Nanobody design against a putative pterin-4-alpha-carbinolamine dehydratase

The target is a putative pterin-4-alpha-carbinolamine dehydratase, with the sequence: MRDRNIRVKERIKKYLKHHINMGESYRKLDNDEINIELSKLSNWELDNDRIRKTFEFKDFGDAFAFMTRMAIEVERINHHPEWFNVYNKIKVELTTHDVGGLSMYDFKLAKIMDDFEKVFL

The starting nanobody, numbered sequentially along its chain, is: QVQLVESGGGLVQAGGSLRLSCAVSGRTSDIKEMGWFRQAPGKEREFVATISRSDGRTLYADSVKGRFTISRDTAKNMVFLQMNSLKIEDTALYYCAVLLEWPRDGSDSTVTKWYWGQGTQVTVSS

A model of the two together, with the target as the first chain:
């Protein structure tokens, strides 16, 4: 009984430390913060509590390579896009459901996507 | 949609002043924010200052606060940046930008996006 309670408390403490240690705080951004972060991106638009961009590549191979390469970064930051691919186009939407809007993780992932887009000339 | 024309850049000695101007034309009724951003060679574009169209509230980057002043002429859709006490690290390509907001077709939602001018070069020499 005591050992189980200690392990549960330790898991809760680790969970809280993880969320505190995420740096840019795992929270809903205000409008000023959103506008500034949006200005750092290339061709993203804000739509209420989402940011979105359609990426267009030379062909399906490049589009799929982009998605495959991004999967590594998506897993690393544990933040997943809503995205839809048809041939050479990928429609991406980012939001943070847990906070009911946009967090810094949406903008971090968007910036990474912009950086990888540059690799596909 | 919109056209942005910056002017007022140039070469100035450290400690000097410049005044940047930006004329905005086209779809100007949808403007929510106007602002200035800058990009030094090899660096990411950074926020400098913004001004709200609705209430004139301003926001400044810490690096320019107290030295730069953003202002606007709402009737003419112009935005200005008065840059005083210029430093070598202020050297950059300065972009005028506007944040547009409009209804998405067939929806209750709105779309918001930044639009950028071509930029005006500011070079600060020692």
């Amino acid at each position: 009984m005591r050992d189980r309670n200690i392990r549960v408390k330790e898991r809760i403490k680790k969970y809280l430390k993880h969320h505190i240690n995420m740096g840019e705080s795992y929270r809903k951004l205000d409008n000023d913060e959103i506008n500034i972060e949006l200005s750092k991106l290339s061709n993203w638009e804000l739509d209420n509590d989402r940011i979105r961009k359609t990426f267009e590549f030379k062909d399906f191979g490049d589009a799929f390579a982009f998605m495959t390469r991004m999967a590594i970064e998506v897993e690393r930051i544990n933040h997943h896009p809503e995205w839809f691919n048809v041939y050479n186009k990928i429609k991406v939407e980012l939001t943070t459901h847990d906070v009911g809007g946009l967090s810094m993780y949406d903008f971090k992932l968007a910036k990474i996507m912009d950086d990888f887009e540059k690799v596909f000339l | 949609q919109v056209q942005l024309v910056e002017s007022g850049g140039g070469l100035v000695q450290a400690g000097g002043s410049l005044r940047l101007s930006c004329a905005v034309s086209g779809r100007t009724s949808d403007i929510k924010e106007m602002g200035w951003f800058r990009q030094a060679p090899g660096k990411e574009r950074e926020f400098v200052a913004t001004i709200s169209r609705s209430d004139g509230r301003t926001l400044y980057a810490d690096s320019v606060k107290g030295r730069f002043t953003i202002s606007r002429d709402t009737a003419k859709n112009m935005v200005f940046l008065q840059m005083n006490s210029l430093k070598i690290e202020d050297t950059a390509l300065y972009y005028c930008a506007v944040l547009l907001e409009w209804p998405r077709d067939g929806s209750d939602s709105t779309v918001t996006k930044w639009y950028w001018g071509q930029g005006t070069q500011v070079t600060v020499s020692s």

All structures and binding effects described here are predicted by computation, not measured.

In the first trial, the sequence containing T110L+T112R is predicted to bind the target far more loosely than the starting design. Both positions are in CDR3. Binder T110 only grazes target L46, D47 and N48, while T112 rests against the strand residue L46 and shares a backbone hydrogen bond with it. The variant cannot be placed reliably on the target, and this trial cannot separate the two replacements.

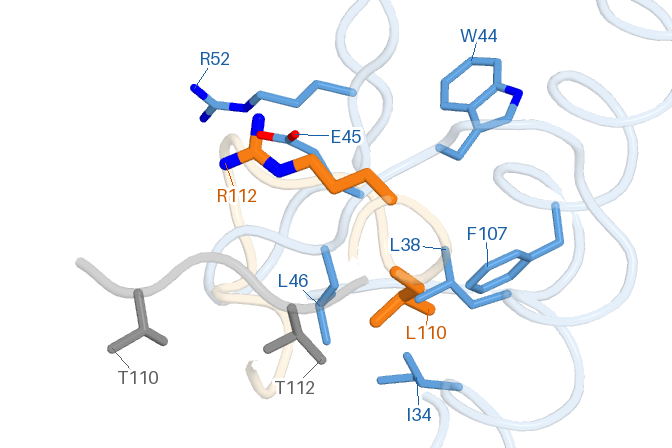
T110L+T112R overlaid on the earlier pose near target W44, E45 and L46, with old side chains gray, new ones orange and target residues blue. The close-ups each come from a single predicted structure, whose polar contacts are dashed; some don't hold up in repeat predictions, and the text doesn't count them.

S109V+V111A greatly weakens predicted binding. In the starting CDR3, S109 hydrogen-bonds to target D47 and V111 lies against target E45. Valine has no hydroxyl for that bond, and alanine offers less surface to the strand. Either loss could matter, but the variant's position is too uncertain to tell.

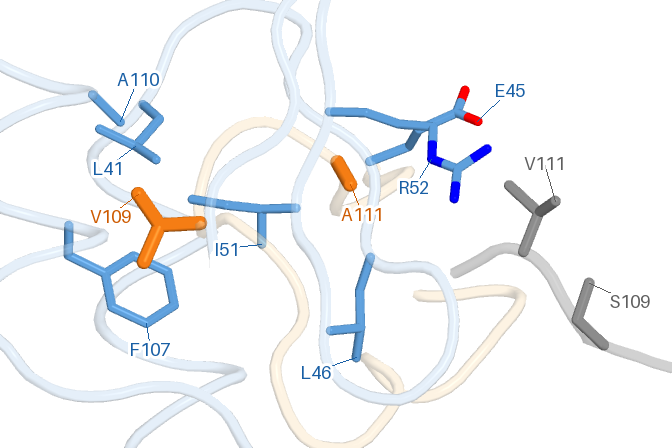
S109V+V111A overlaid on the earlier pose, with target E45, L46 and R52.

Relative to the starting design, L59F+R104I makes the nanobody a much poorer binder in the prediction. L59 in CDR2 touches the target's helix residue D32. R104 in CDR3 forms salt bridges with target E45 and D47, despite lying near the positive R52. No dependable binding arrangement emerges. Isoleucine cannot pair with these acids, although the bulkier F59 may also contribute.

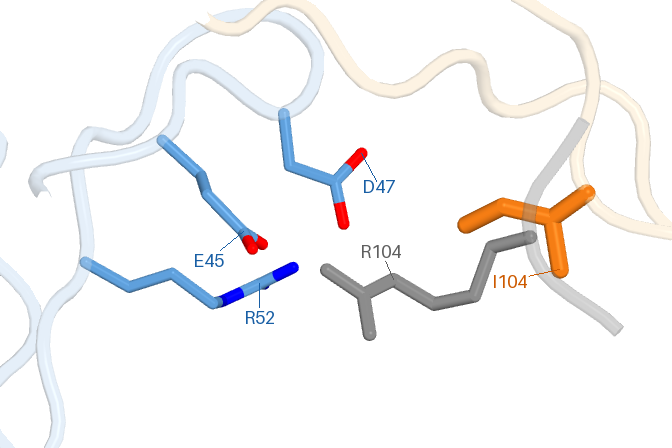
R104I with target E45, D47 and R52.

All told, the T112R variant is predicted to bind the target much more strongly, and it becomes the current lead. Arginine keeps the backbone hydrogen bond and side-chain contact with target L46, and adds hydrogen bonds to N31 and N35 on the helix. Its length and hydrogen-bond donors appear to let one residue hold both strand and helix. Binder E33 also no longer lies close to the like-charged target D32. In hindsight, T110L is the likely problem in the first trial, at least alongside R112.

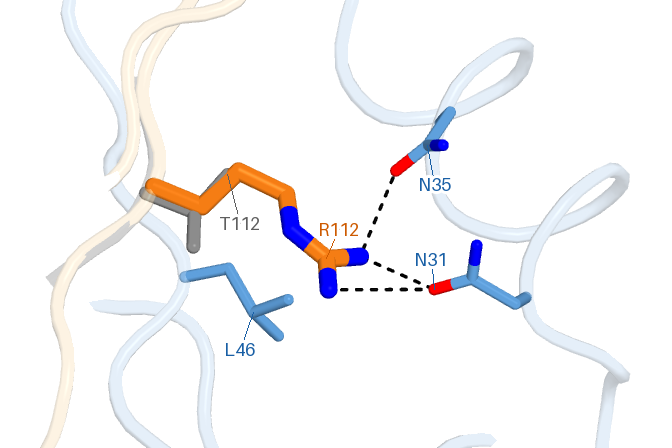
T112R with target N31, N35 and L46.

L99Q+R112F is expected to weaken the complex greatly compared with the current lead. Binder L99, in CDR3, sits against target N35, one of the asparagines that R112 reaches. The variant has no trustworthy placement. Phenylalanine cannot supply arginine's side-chain hydrogen bonds and glutamine makes position 99 polar, so both replacements may disturb the same patch of helix.

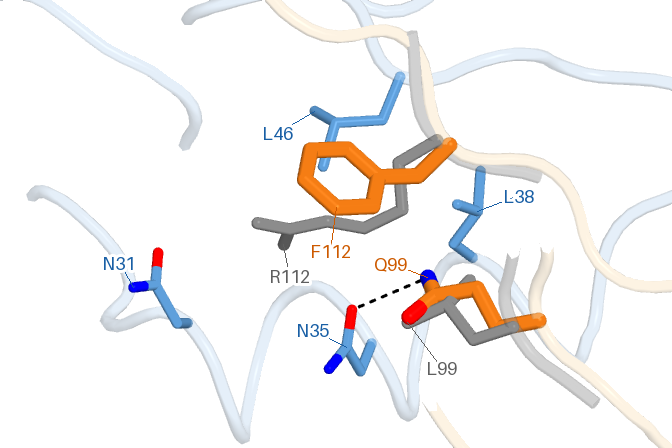
L99Q+R112F with target N31, N35, L38 and L46.

The sequence containing R104K is modelled as binding more loosely than the current lead. Lysine touches target D47 and keeps that salt bridge, but loses the one to E45 and remains near R52. The hydrogen bond from binder S109 to D47 also disappears. Positive charge alone seems insufficient, perhaps because arginine's broad, flat tip better supports this polar network.

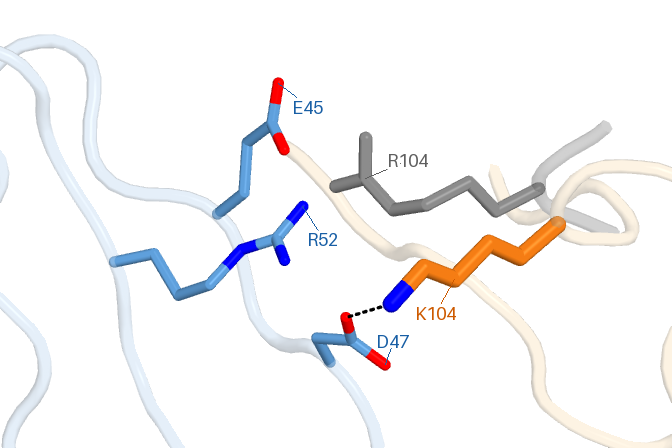
R104K with target E45, D47 and R52.

R104F also weakens predicted binding. The ring settles against target R52, removing the like-charge pairing there, but gives up the salt bridges to E45 and D47. Together with the lysine result, this suggests that engaging the acids well is worth more than relieving repulsion from R52.

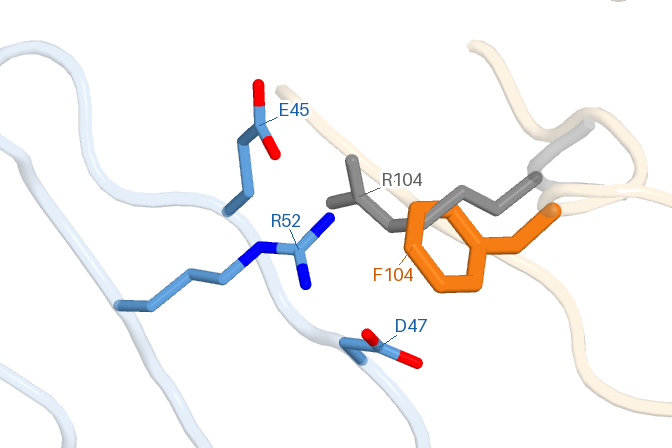
R104F with target E45, D47 and R52.

Relative to the current lead, L99V+R112F yields a much poorer predicted binder. Valine keeps position 99 nonpolar but has less reach toward target N35, and phenylalanine again removes the group that bonds to N31 and N35. The modelled placement is unreliable. R112F is a plausible common cause here and in the L99Q pair, though neither trial isolates it.

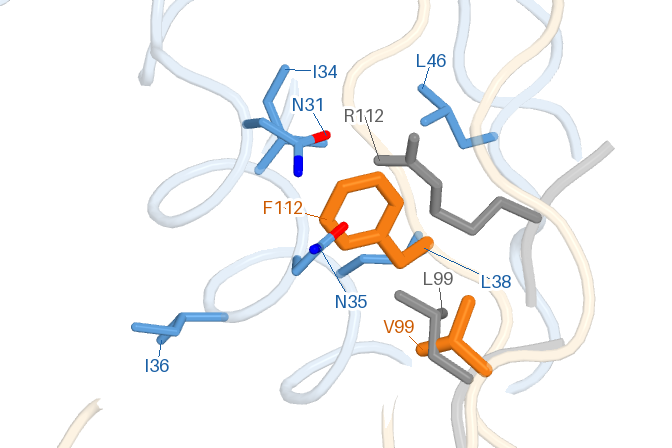
L99V+R112F overlaid on the earlier pose, with target N31, N35, L38 and L46.

Overall, the L59N variant is predicted to bind the target more weakly. Leucine lies snugly against target D32, whereas asparagine only brushes it, and binder E33 is again close to that acid. Although D32 is charged, what position 59 seems to provide is nonpolar surface against it, and the polar amide gains no hydrogen bond in exchange.

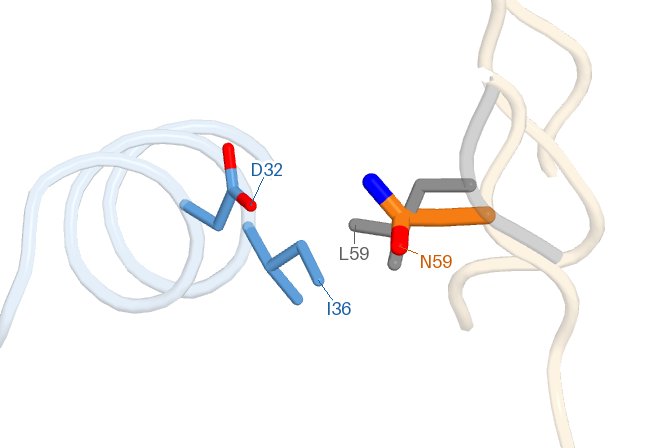
L59N with target D32 and I36.

K113R is expected to leave the strength of the complex about unchanged, and it is not carried forward. K113 in CDR3 lies across target N43, in a loop, and E45 on the strand. Arginine retains those contacts and adds a hydrogen bond to N43 and a salt bridge to E45. The contacts do not explain why these additions bring no gain.

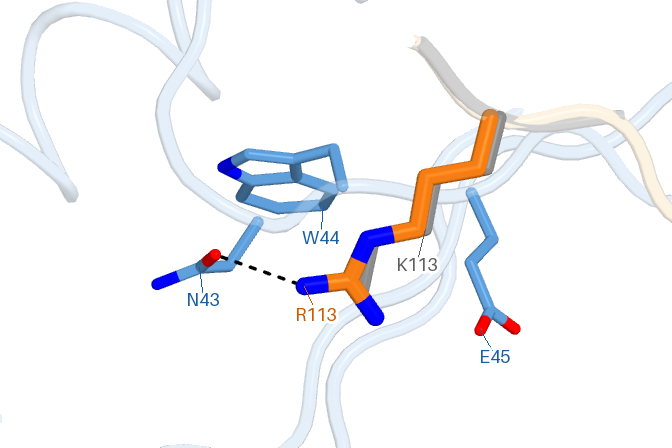
K113R with target N43, W44 and E45.

The sequence containing R112H is predicted to bind far more loosely than the current lead. Histidine preserves the backbone bond and side-chain contact with target L46, but the hydrogen bonds to N31 and N35 are gone. Like the original threonine, it is probably too short to make them. This single replacement supports the link to the helix as the source of arginine's advantage.

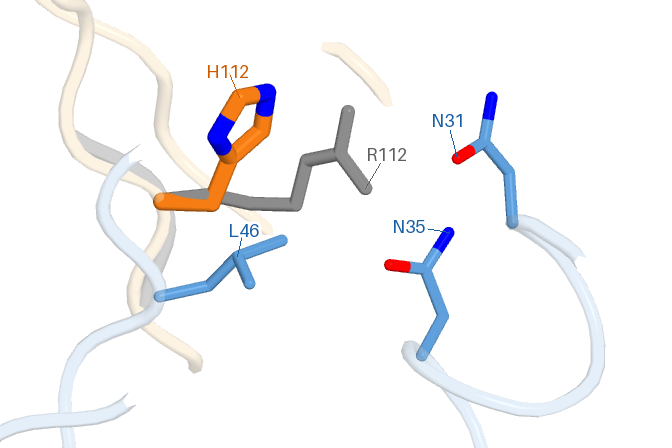
R112H with target N31, N35 and L46.

L99K+R104L sharply weakens computed binding. It puts a charge where leucine meets target N35 and removes the charge that pairs with target E45 and D47. The variant finds no well-defined position on the target. The single replacements at 104 suggest that losing arginine accounts for some of the decline, while the share due to K99 is unknown.

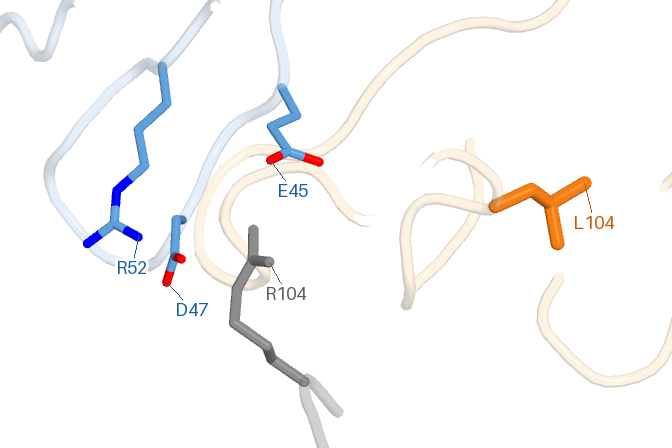
R104L overlaid on the earlier pose, with target E45, D47 and R52.

Compared with the current lead, K113L makes the nanobody a much poorer predicted binder. Leucine still touches target E45, but it loses contact with N43 and brings no positive charge to this acidic spot. Since lysine and arginine perform alike, the position appears to need a long, basic side chain that spans both residues.

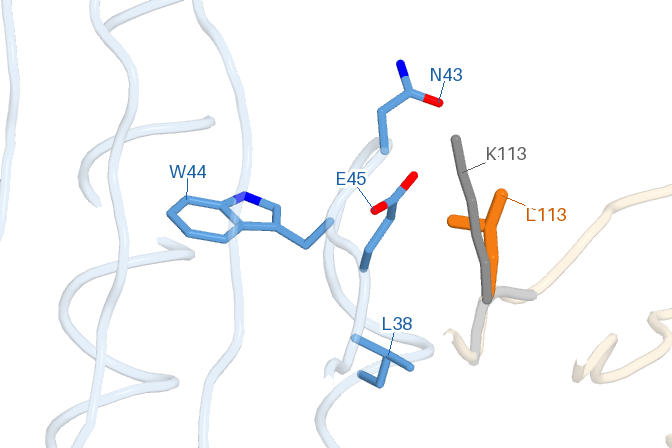
K113L with target L38, N43, W44 and E45.

On balance, the L59K+V111M variant is modelled as binding much more weakly. Both new side chains find partners: K59 forms a salt bridge with target D32, and M111 extends the valine's contact with E45 to include D47. However, binder R104 loses its salt bridge to E45, and binder E33 comes close to D32. Methionine may crowd the acids that R104 uses, or lysine may be a poor substitute for leucine's nonpolar surface; the pair leaves this open.

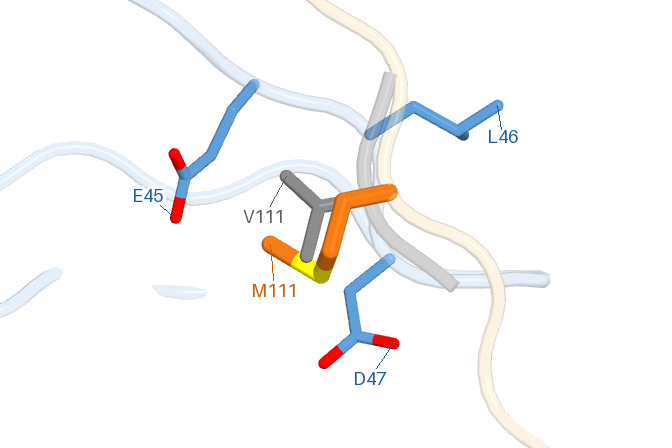
V111M with target E45, L46 and D47.

K32Y+D108S is expected to strengthen the complex, and this variant, which retains R112, becomes the current lead. Binder K32 in CDR1 has no lasting target contact, whereas Y32 hydrogen-bonds to target N31, also a partner of R112. Position 108 in CDR3 makes no stable contact as either aspartate or serine. The tyrosine bond is the visible explanation, but removing a negative charge from a loop that faces acids could help too, so neither replacement can take sole credit. The gain comes despite binder E33 lying near target D32 again.

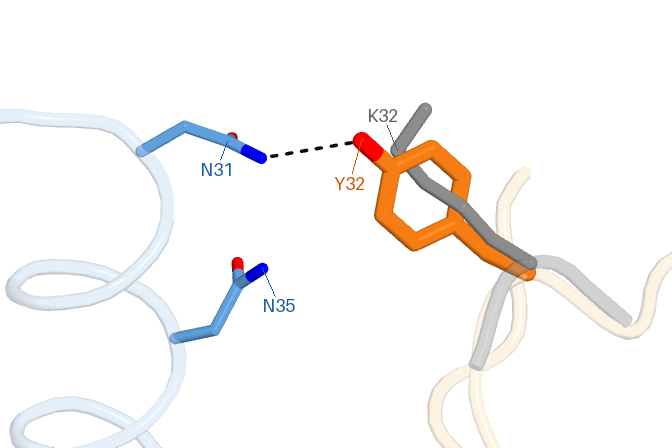
K32Y with target N31 and N35.

The sequence containing L99H+S109Y is predicted to bind much more loosely than the new lead. H99 still touches target N35, and binder E33 trades its closeness to D32 for a hydrogen bond to N35. Y109, however, loses serine's hydrogen bond to target D47 and only skims N48. A bulky ring may not fit where a small hydroxyl side chain does, although histidine could also be responsible.

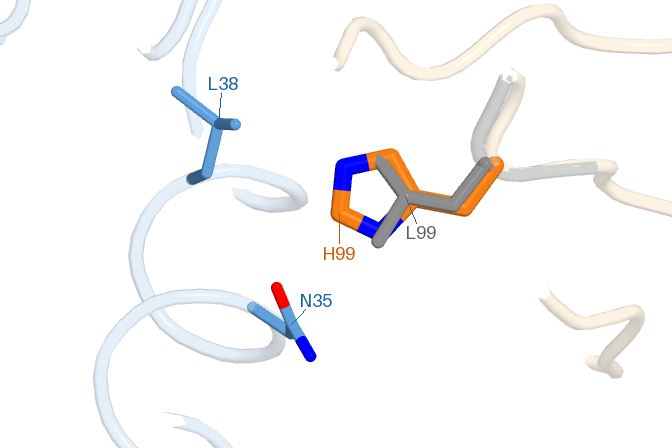
L99H with target N35 and L38.

The best design overall carries K32Y+D108S+T112R. It has a confidently modelled interface and is predicted to bind far more strongly than the starting nanobody. Its sequence is: QVQLVESGGGLVQAGGSLRLSCAVSGRTSDIYEMGWFRQAPGKEREFVATISRSDGRTLYADSVKGRFTISRDTAKNMVFLQMNSLKIEDTALYYCAVLLEWPRDGSSSTVRKWYWGQGTQVTVSS

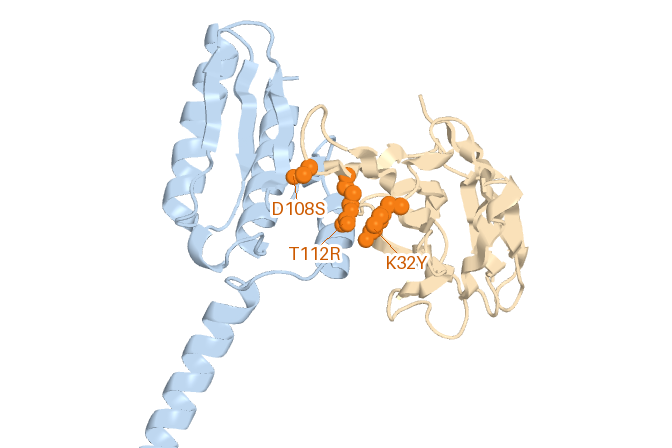
The final complex, with the target pale blue, the binder pale orange and the side chains changed by K32Y+D108S+T112R as orange spheres.

For this target, the predictions favor a binder that joins the helix around N31 and N35 to the strand from E45 to D47. The clearest preference is arginine at binder position 112, which reaches both asparagines while its backbone pairs with target L46. Tyrosine at binder 32 adds a bond to N31 and is favored in combination with S108. Along the strand, the predictions favor arginine at 104, whose salt bridge to D47 persists in the final model, and lysine or arginine at 113, across target N43 and E45. Leucine is preferred at binder 59, against target D32.

Binder L99, S109, T110 and V111 are best kept, though they are changed only in pairs. The remaining contacts are untested: binder F37, F47, W114 and W116 cover the target helix from N35 to S39, while binder R57 and E44 form salt bridges with target D32 and K111, respectively. The predictions argue against shorter or aromatic side chains at 112, against replacing the basic residues at 104 and 113 with nonpolar ones, and against assuming that an extra salt bridge will improve binding.